The target, primosomal replication protein N from Neisseriaceae: MDIMLKHESWQKENGQKCLVSFEIPARILGKQAEEWQYRQDTMVEAEGFLAQRSKRFPRPILRIQNIKEYKG

The starting design, a 93-residue minibinder: HSSLGLDHPYTMYFPLREKDAKDKNDYGISYLRVIADTDKNGNKYLEIILRDKNGKITRERFPESEVDKAWRKVLDIAKGYVRLLKGAELKHQ

In silico complex, binder last:
């Protein structure tokens, strides 16, 4: 199942805060795809690995192995 | 899928956790950051910043013409690592 993840957070680098802000295409793998197919605008925690979309289009997609609701 | 082009600025952060590592919170000193932005002269770029497990920071900037080369390098650096993204908003395409 193909989705978009939008992430914003403050991270530390060398003792300084850095704003992280991006959107990344993702694909939910396996059984959880059916569970998540109708959810939108839900805050999540996603675990997976980066892969290229294709050899011709090397831009990354996050292949999600595990996803759950994030309570922040 | 223009979300990872250079049509707008962004900062990505990839904590580097080894595949099969037992401690899911072990994102210590290792990370990969990718910055898309425009310099003072209006030239678009993508910058890869890597902090390895020894704390060494390396930076490499790629011009707009080399963005696909930059992403191939990102994917090569990130292979074998698991990514955990906390606090993302799920949107359908």
């Amino acid at each position: 199942m193909d989705i978009m993840l939008k992430h914003e957070s403050w991270q530390k680098e060398n003792g300084q805060k850095c704003l992280v802000s991006f959107e990344i295409p993702a694909r939910i793998l396996g059984k959880q795809a059916e569970e998540w197919q109708y959810r939108q605008d839900t805050m999540v925690e996603a675990e997976g690995f980066l892969a290229q979309r294709s050899k011709r289009f090397p831009r990354p997609i996050l292949r999600i192995q595990n996803i759950k609701e994030y309570k922040g | 899928h223009s979300s990872l082009g250079l049509d707008h600025p962004y900062t990505m952060y990839f904590p580097l956790r080894e595949k099969d590592a037992k401690d899911k919170n072990d994102y210590g000193i290792s990370y990969l950051r990718v910055i898309a932005d425009t310099d003072k002269n209006g030239n678009k770029y993508l910058e890869i910043i890597l902090r390895d497990k020894n704390g060494k920071i390396t930076r490499e900037r790629f011009p707009e013409s080399e963005v696909d080369k930059a992403w191939r390098k990102v994917l090569d650096i990130a292979k074998g690592y698991v990514r955990l993204l906390k606090g993302a908003e799920l949107k359908h395409q």

The site was mostly β-strand. The binder's last strand, residues 82–91, made backbone hydrogen bonds with the target's M4–H7 and D41–G48 segments. Its first strand lay against target V20–I24, and its helix covered target L50–Q52 and P58–P60. All structures and outcomes here were computed, with binding judged by scoring predicted interfaces rather than by measurement.

## Variant 1: D68N, A88L, L90Y

Together, D68N, A88L and L90Y left predicted affinity about the same. N68 lost the salt bridge to target R59, while the larger L88 and Y90 only grazed the target, giving up backbone bonds to its V44, D41 and T42. These losses do not explain the tie. The starting sequence remained the working design.

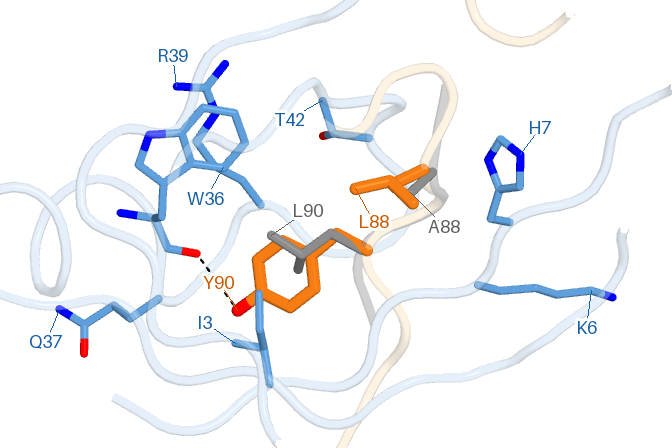
L90Y and A88L near target I3, K6, W36 and T42, with old side chains gray, new ones orange and target residues blue. Here and below, any dashes link polar atoms that lie close in one sampled model; some don't hold up in repeat predictions, and the text doesn't count them.

## Variant 2: Y31K, R33N, L90F

Y31K, R33N and L90F also tied by the score and were dropped. The first two removed a hydrogen bond and a salt bridge to target E13. F90 kept leucine's contacts and added target M1, I28, R39 and I67, so gains and losses may have cancelled.

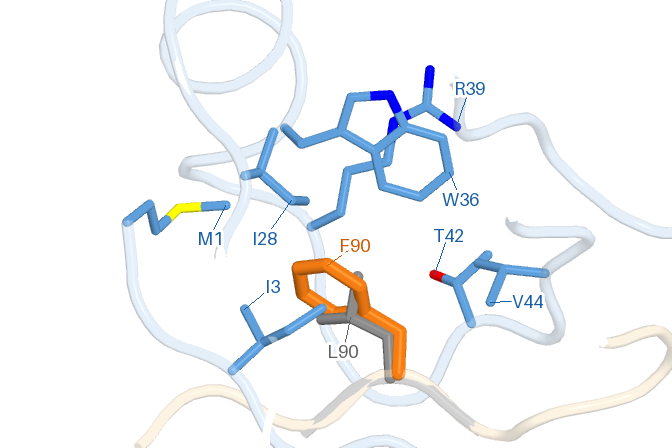
L90F among target M1, I3, I28, W36 and V44.

## Variant 3: R72Y, E89K, H92L

With R72Y, E89K and H92L, the binder was predicted to bind better. Y72 still rested on target P58, and K89 removed a negative charge beside target D41. L92 stayed against target Q37 and Q40 while trading M1 for Y38. Less repulsion or better tail packing could have helped, but neither was tested alone. All three mutations entered the working design.

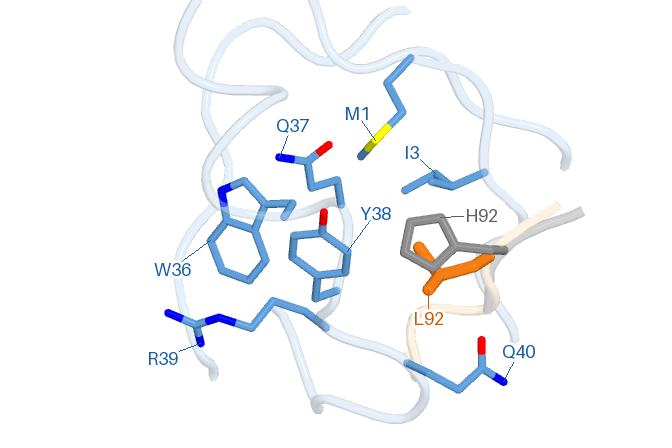
H92L beside target Q37, Y38 and Q40.

## Variant 4: W71D

W71D was far inferior by the score and was rejected. Tryptophan had lain across target P58, R59 and P60, a surface that a small, charged aspartate probably cannot cover as well. The variant could not be placed reliably on the target, so its new contacts are uncertain.

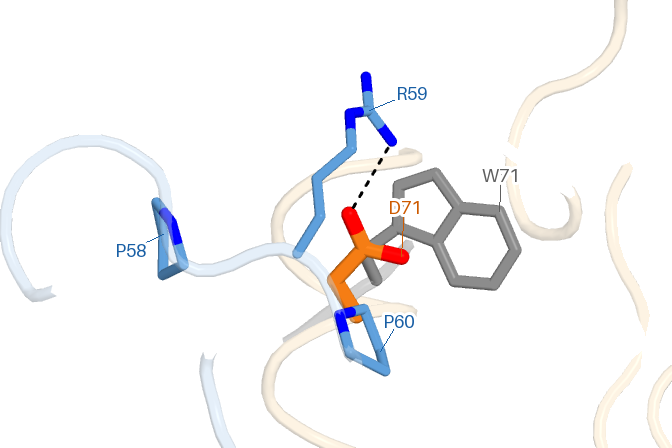
W71D with target P58, R59 and P60.

## Variant 5: R83V

R83V increased predicted affinity and was kept. Both residues touched target L50 and made a backbone bond to G48, so local contacts do not explain the gain. Valine's compact, nonpolar side chain may suit this spot better. Elsewhere, binder D68 gained a salt bridge to target R59.

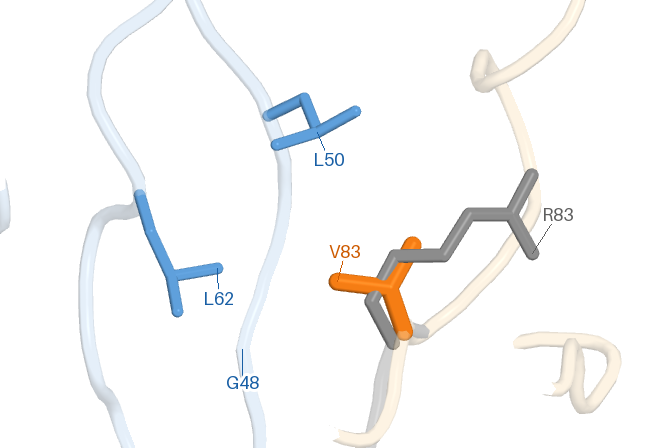
R83V near target G48, L50 and L62.

## Variant 6: Y72R, A88S, K89E

Y72R, A88S and K89E made little difference to predicted binding and were not kept. R72 still met target P58, and E89 returned a like charge beside target D41. S88 added a hydrogen bond to target H7, while binder L85 and K86 lost their contacts with it. Unless serine compensated, the earlier mutations at 72 and 89 probably mattered little.

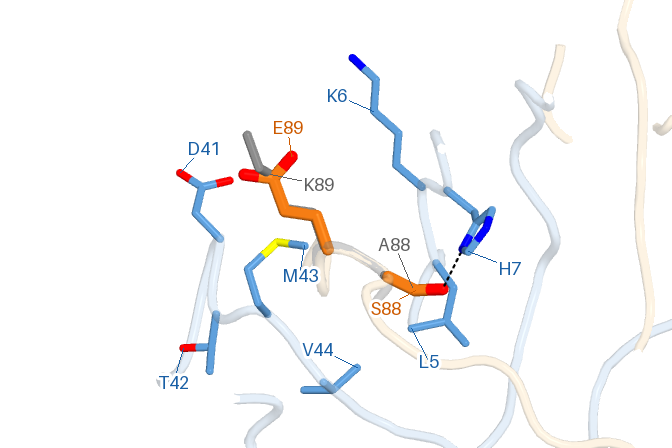
K89E and A88S near target L5, H7, D41 and M43.

## Variant 7: V83P

V83P was superior by the score and joined the working design. Proline retained the backbone bond to target G48 and shifted its packing from target L50 to G48 and F49. Proline cannot donate a backbone hydrogen bond, but its carbonyl can accept one, and its ring may have steadied the start of the strand. Binder S3 and L4 also gained contacts.

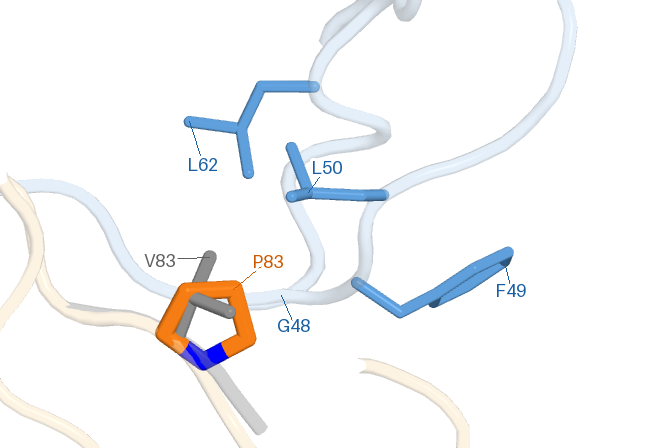
V83P beside target G48, F49 and L50.

## Variant 8: R33L, K86R, K89E

Predicted affinity held steady with R33L, K86R and K89E, leaving the working design unchanged. L33 lost the salt bridge to target E13, while R86 formed one with target E45, perhaps an even trade. Glutamate beside target D41 again came with no net penalty.

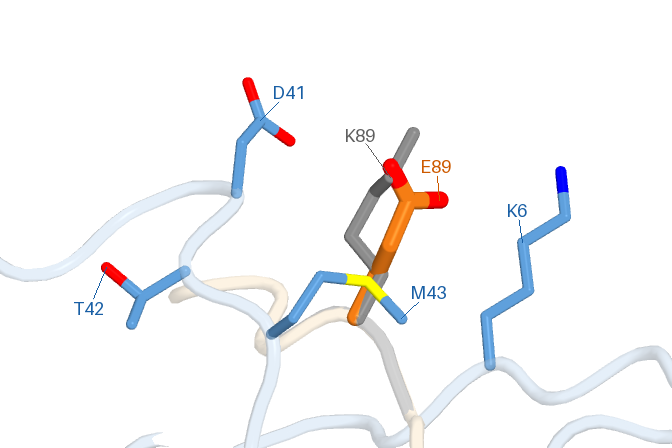
K89E near target K6, D41 and M43.

## Variant 9: L85H

L85H was predicted to bind far worse and was discarded. Histidine kept leucine's packing against target L5, H7 and F22, and even added a hydrogen bond to H7. The likely cost was burying a polar ring among largely hydrophobic neighbours. Binder S3 also lost contacts.

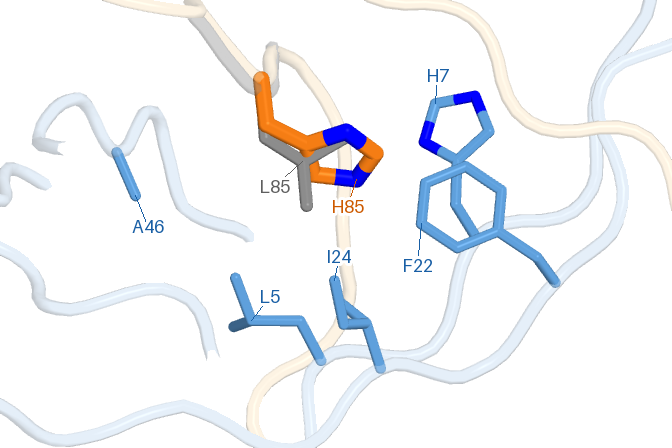
L85H among target L5, H7, F22 and A46.

## Variant 10: L85D

L85D sharply decreased predicted affinity, so leucine stayed. The binder shifted, and aspartate left target L5, H7 and F22, merely brushing its former backbone partner A46. Together with the histidine result, this suggests that the pocket needs a nonpolar side chain.

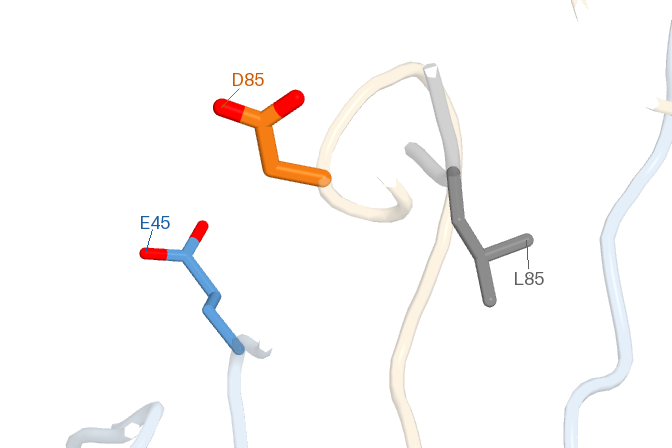
L85D near target E45, with the old binder overlaid on the new pose.

## Variant 11: S3W, Y27R, L90M

The combination of S3W, Y27R and L90M was far inferior by the score and was set aside. W3 leaned on target P25 and R53 but lost serine's hydrogen bonds to target E23, R53 and R59. R27 lost tyrosine's bond to target E47, whereas M90 stayed against target I3 and W36. The missing polar contacts are plausible causes, though no mutation was isolated.

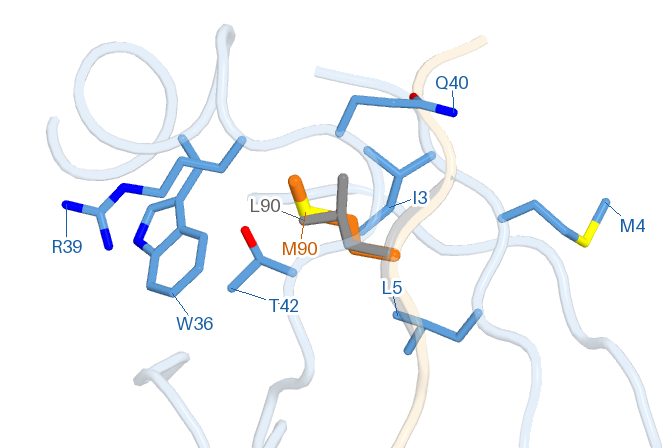
L90M among target I3, L5, W36 and R39.

## Variant 12: R17Q

R17Q was expected to reduce affinity greatly, and arginine was retained. It had formed a salt bridge with target E47, which the shorter, neutral glutamine hardly reached. That charge pair appears important, although binder S3 and L4 lost contacts too.

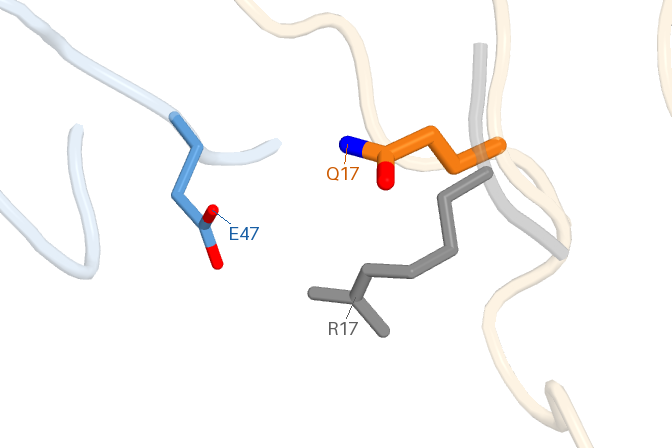
R17Q beside target E47.

## Variant 13: A88W

Predicted affinity fell steeply with A88W, which was dropped. Alanine had packed against target L5, and tryptophan added H7, F22 and I24. Binder L85 already used H7 and F22, so the large ring may have crowded an occupied pocket. Contacts from binder S3 and L4 were also lost.

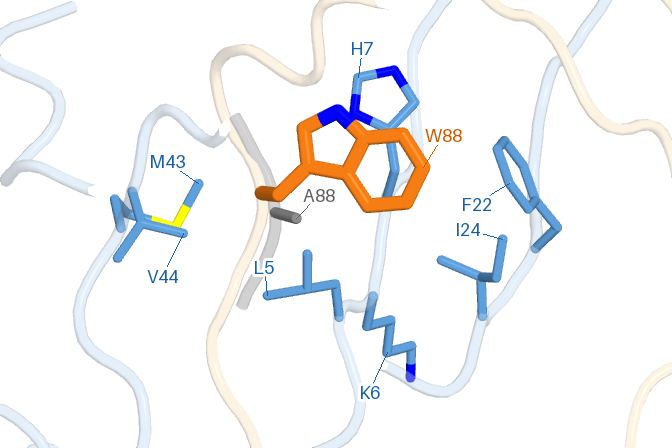
A88W among target L5, H7, F22 and I24.

## Variant 14: L4Y, T11I, L92M

The variant carrying L4Y, T11I and L92M was predicted to bind much worse and went no further. Y4 lost target I24 and the backbone bond to target R59, while I11 lost backbone pairing with target S21. M92 exchanged target Y38 for M1 and I3. The lost backbone bonds may have mattered, but the individual effects cannot be separated.

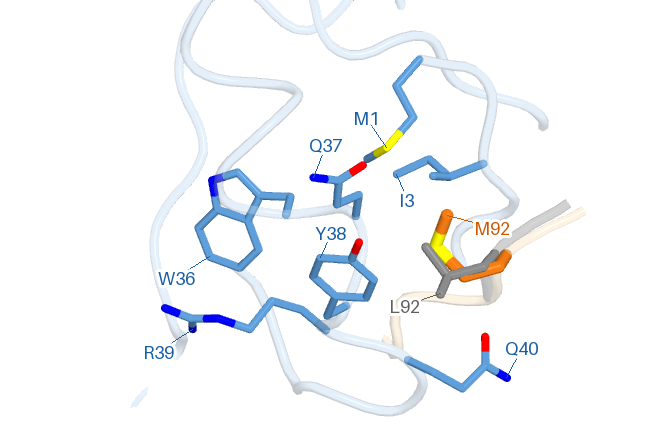
L92M near target M1, I3, Q37 and Q40.

## Variant 15: T11D

T11D lowered predicted affinity and was not adopted. Aspartate preserved both the packing against target V20 and the backbone bond to S21, so those contacts offer no explanation. It may be a poorer fit because it favors strands less than threonine does and puts a charge against a nonpolar neighbour.

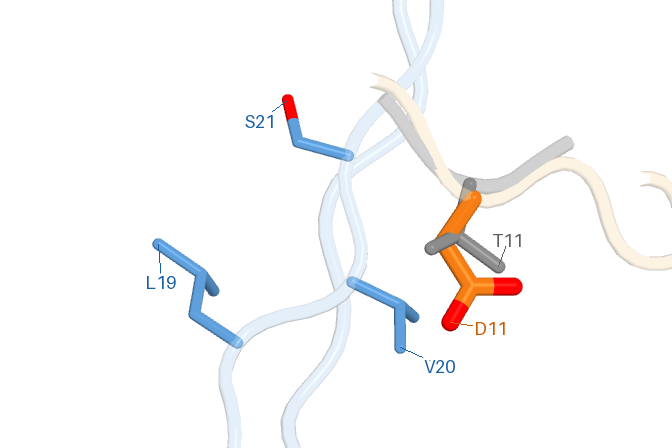
T11D beside target L19, V20 and S21.

## Variant 16: L4W

By the score, L4W was inferior, and leucine remained. Tryptophan kept target I24, R59 and P60 and reached F22 and E23, swapping a hydrogen bond with R59 for one with P60. Binder Y10 lost target F22 and binder S3 lost its bond to target R53, suggesting that the ring displaced its neighbours.

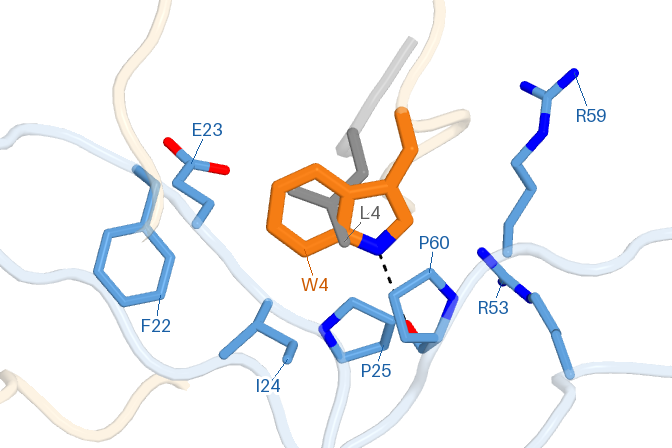
L4W among target F22, I24, R59 and P60.

## Variant 17: R59L, L75F, P83D

R59L, L75F and P83D brought a large decrease in predicted affinity and were rejected. Replacing the binder's own R59 removed a salt bridge to target E13. F75 kept target L50–Q52 but lost P58. D83 held the backbone bond to target G48 without proline's packing against G48 and F49. Any of these could have contributed.

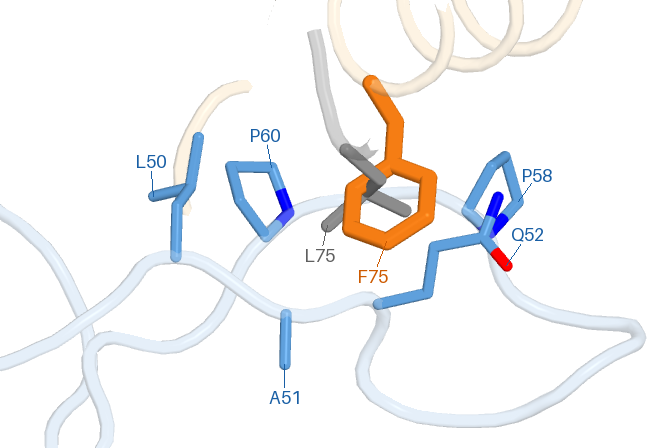
L75F near target L50, A51, Q52 and P58.

## Variant 18: W71D, L92D, Q93W

W71D, L92D and Q93W were expected to reduce affinity severely and were not kept. D71 stayed against target P58–P60 and formed a salt bridge with R59. D92 lost leucine's packing against target Q37, Y38 and Q40, while W93 added target M4, P25 and R53. The result fits the large penalty for W71D alone, though the tail mutations may share responsibility.

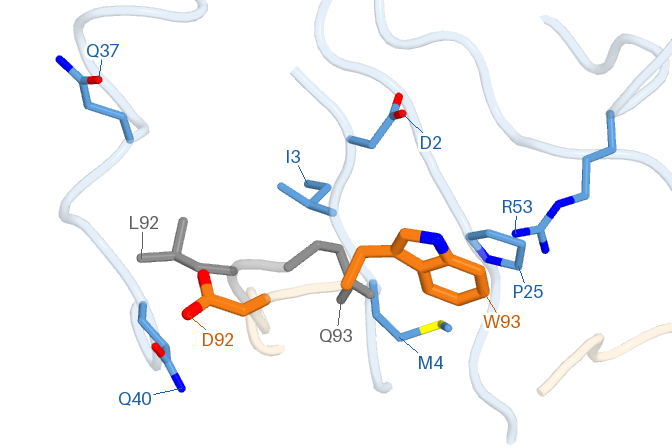
Q93W and L92D near target I3, M4, P25, Q40 and R53.

## The final design

The best design was variant 7, predicted to bind far better than the start. It carried R72Y, R83P, E89K and H92L.

Its sequence: HSSLGLDHPYTMYFPLREKDAKDKNDYGISYLRVIADTDKNGNKYLEIILRDKNGKITRERFPESEVDKAWYKVLDIAKGYVPLLKGAKLKLQ

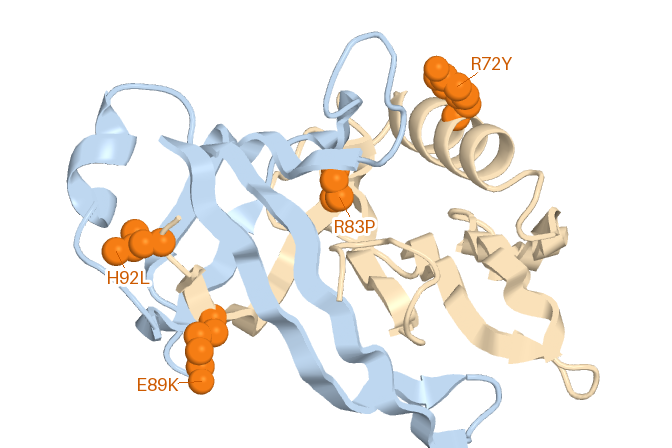
The final complex, with the target pale blue, the binder pale orange and the side chains of R72Y, R83P, E89K and H92L as orange spheres.

## What this target wants

The predictions favored a binder strand paired with the target's M4–H7 and D41–G48 segments. Along it, binder position 83 did best with a compact nonpolar residue, proline ahead of valine, and 85 with leucine against target L5, H7 and F22. Alanine sufficed at 88, and leucine at 90 against target I3 and W36. The charge at 89 showed no clear effect, and support for L92 came only from combined mutations.

Beyond that strand, the predictions favored binder W71 across target P58–P60, a positively charged binder R17 opposite target E47, threonine at binder position 11 and a medium-sized hydrophobic residue at 4. They argued against polar residues at 85, aspartate at 11 or 71, losing the charge at 17, and tryptophan at 4 or 88, where extra contacts came with lower predicted affinity.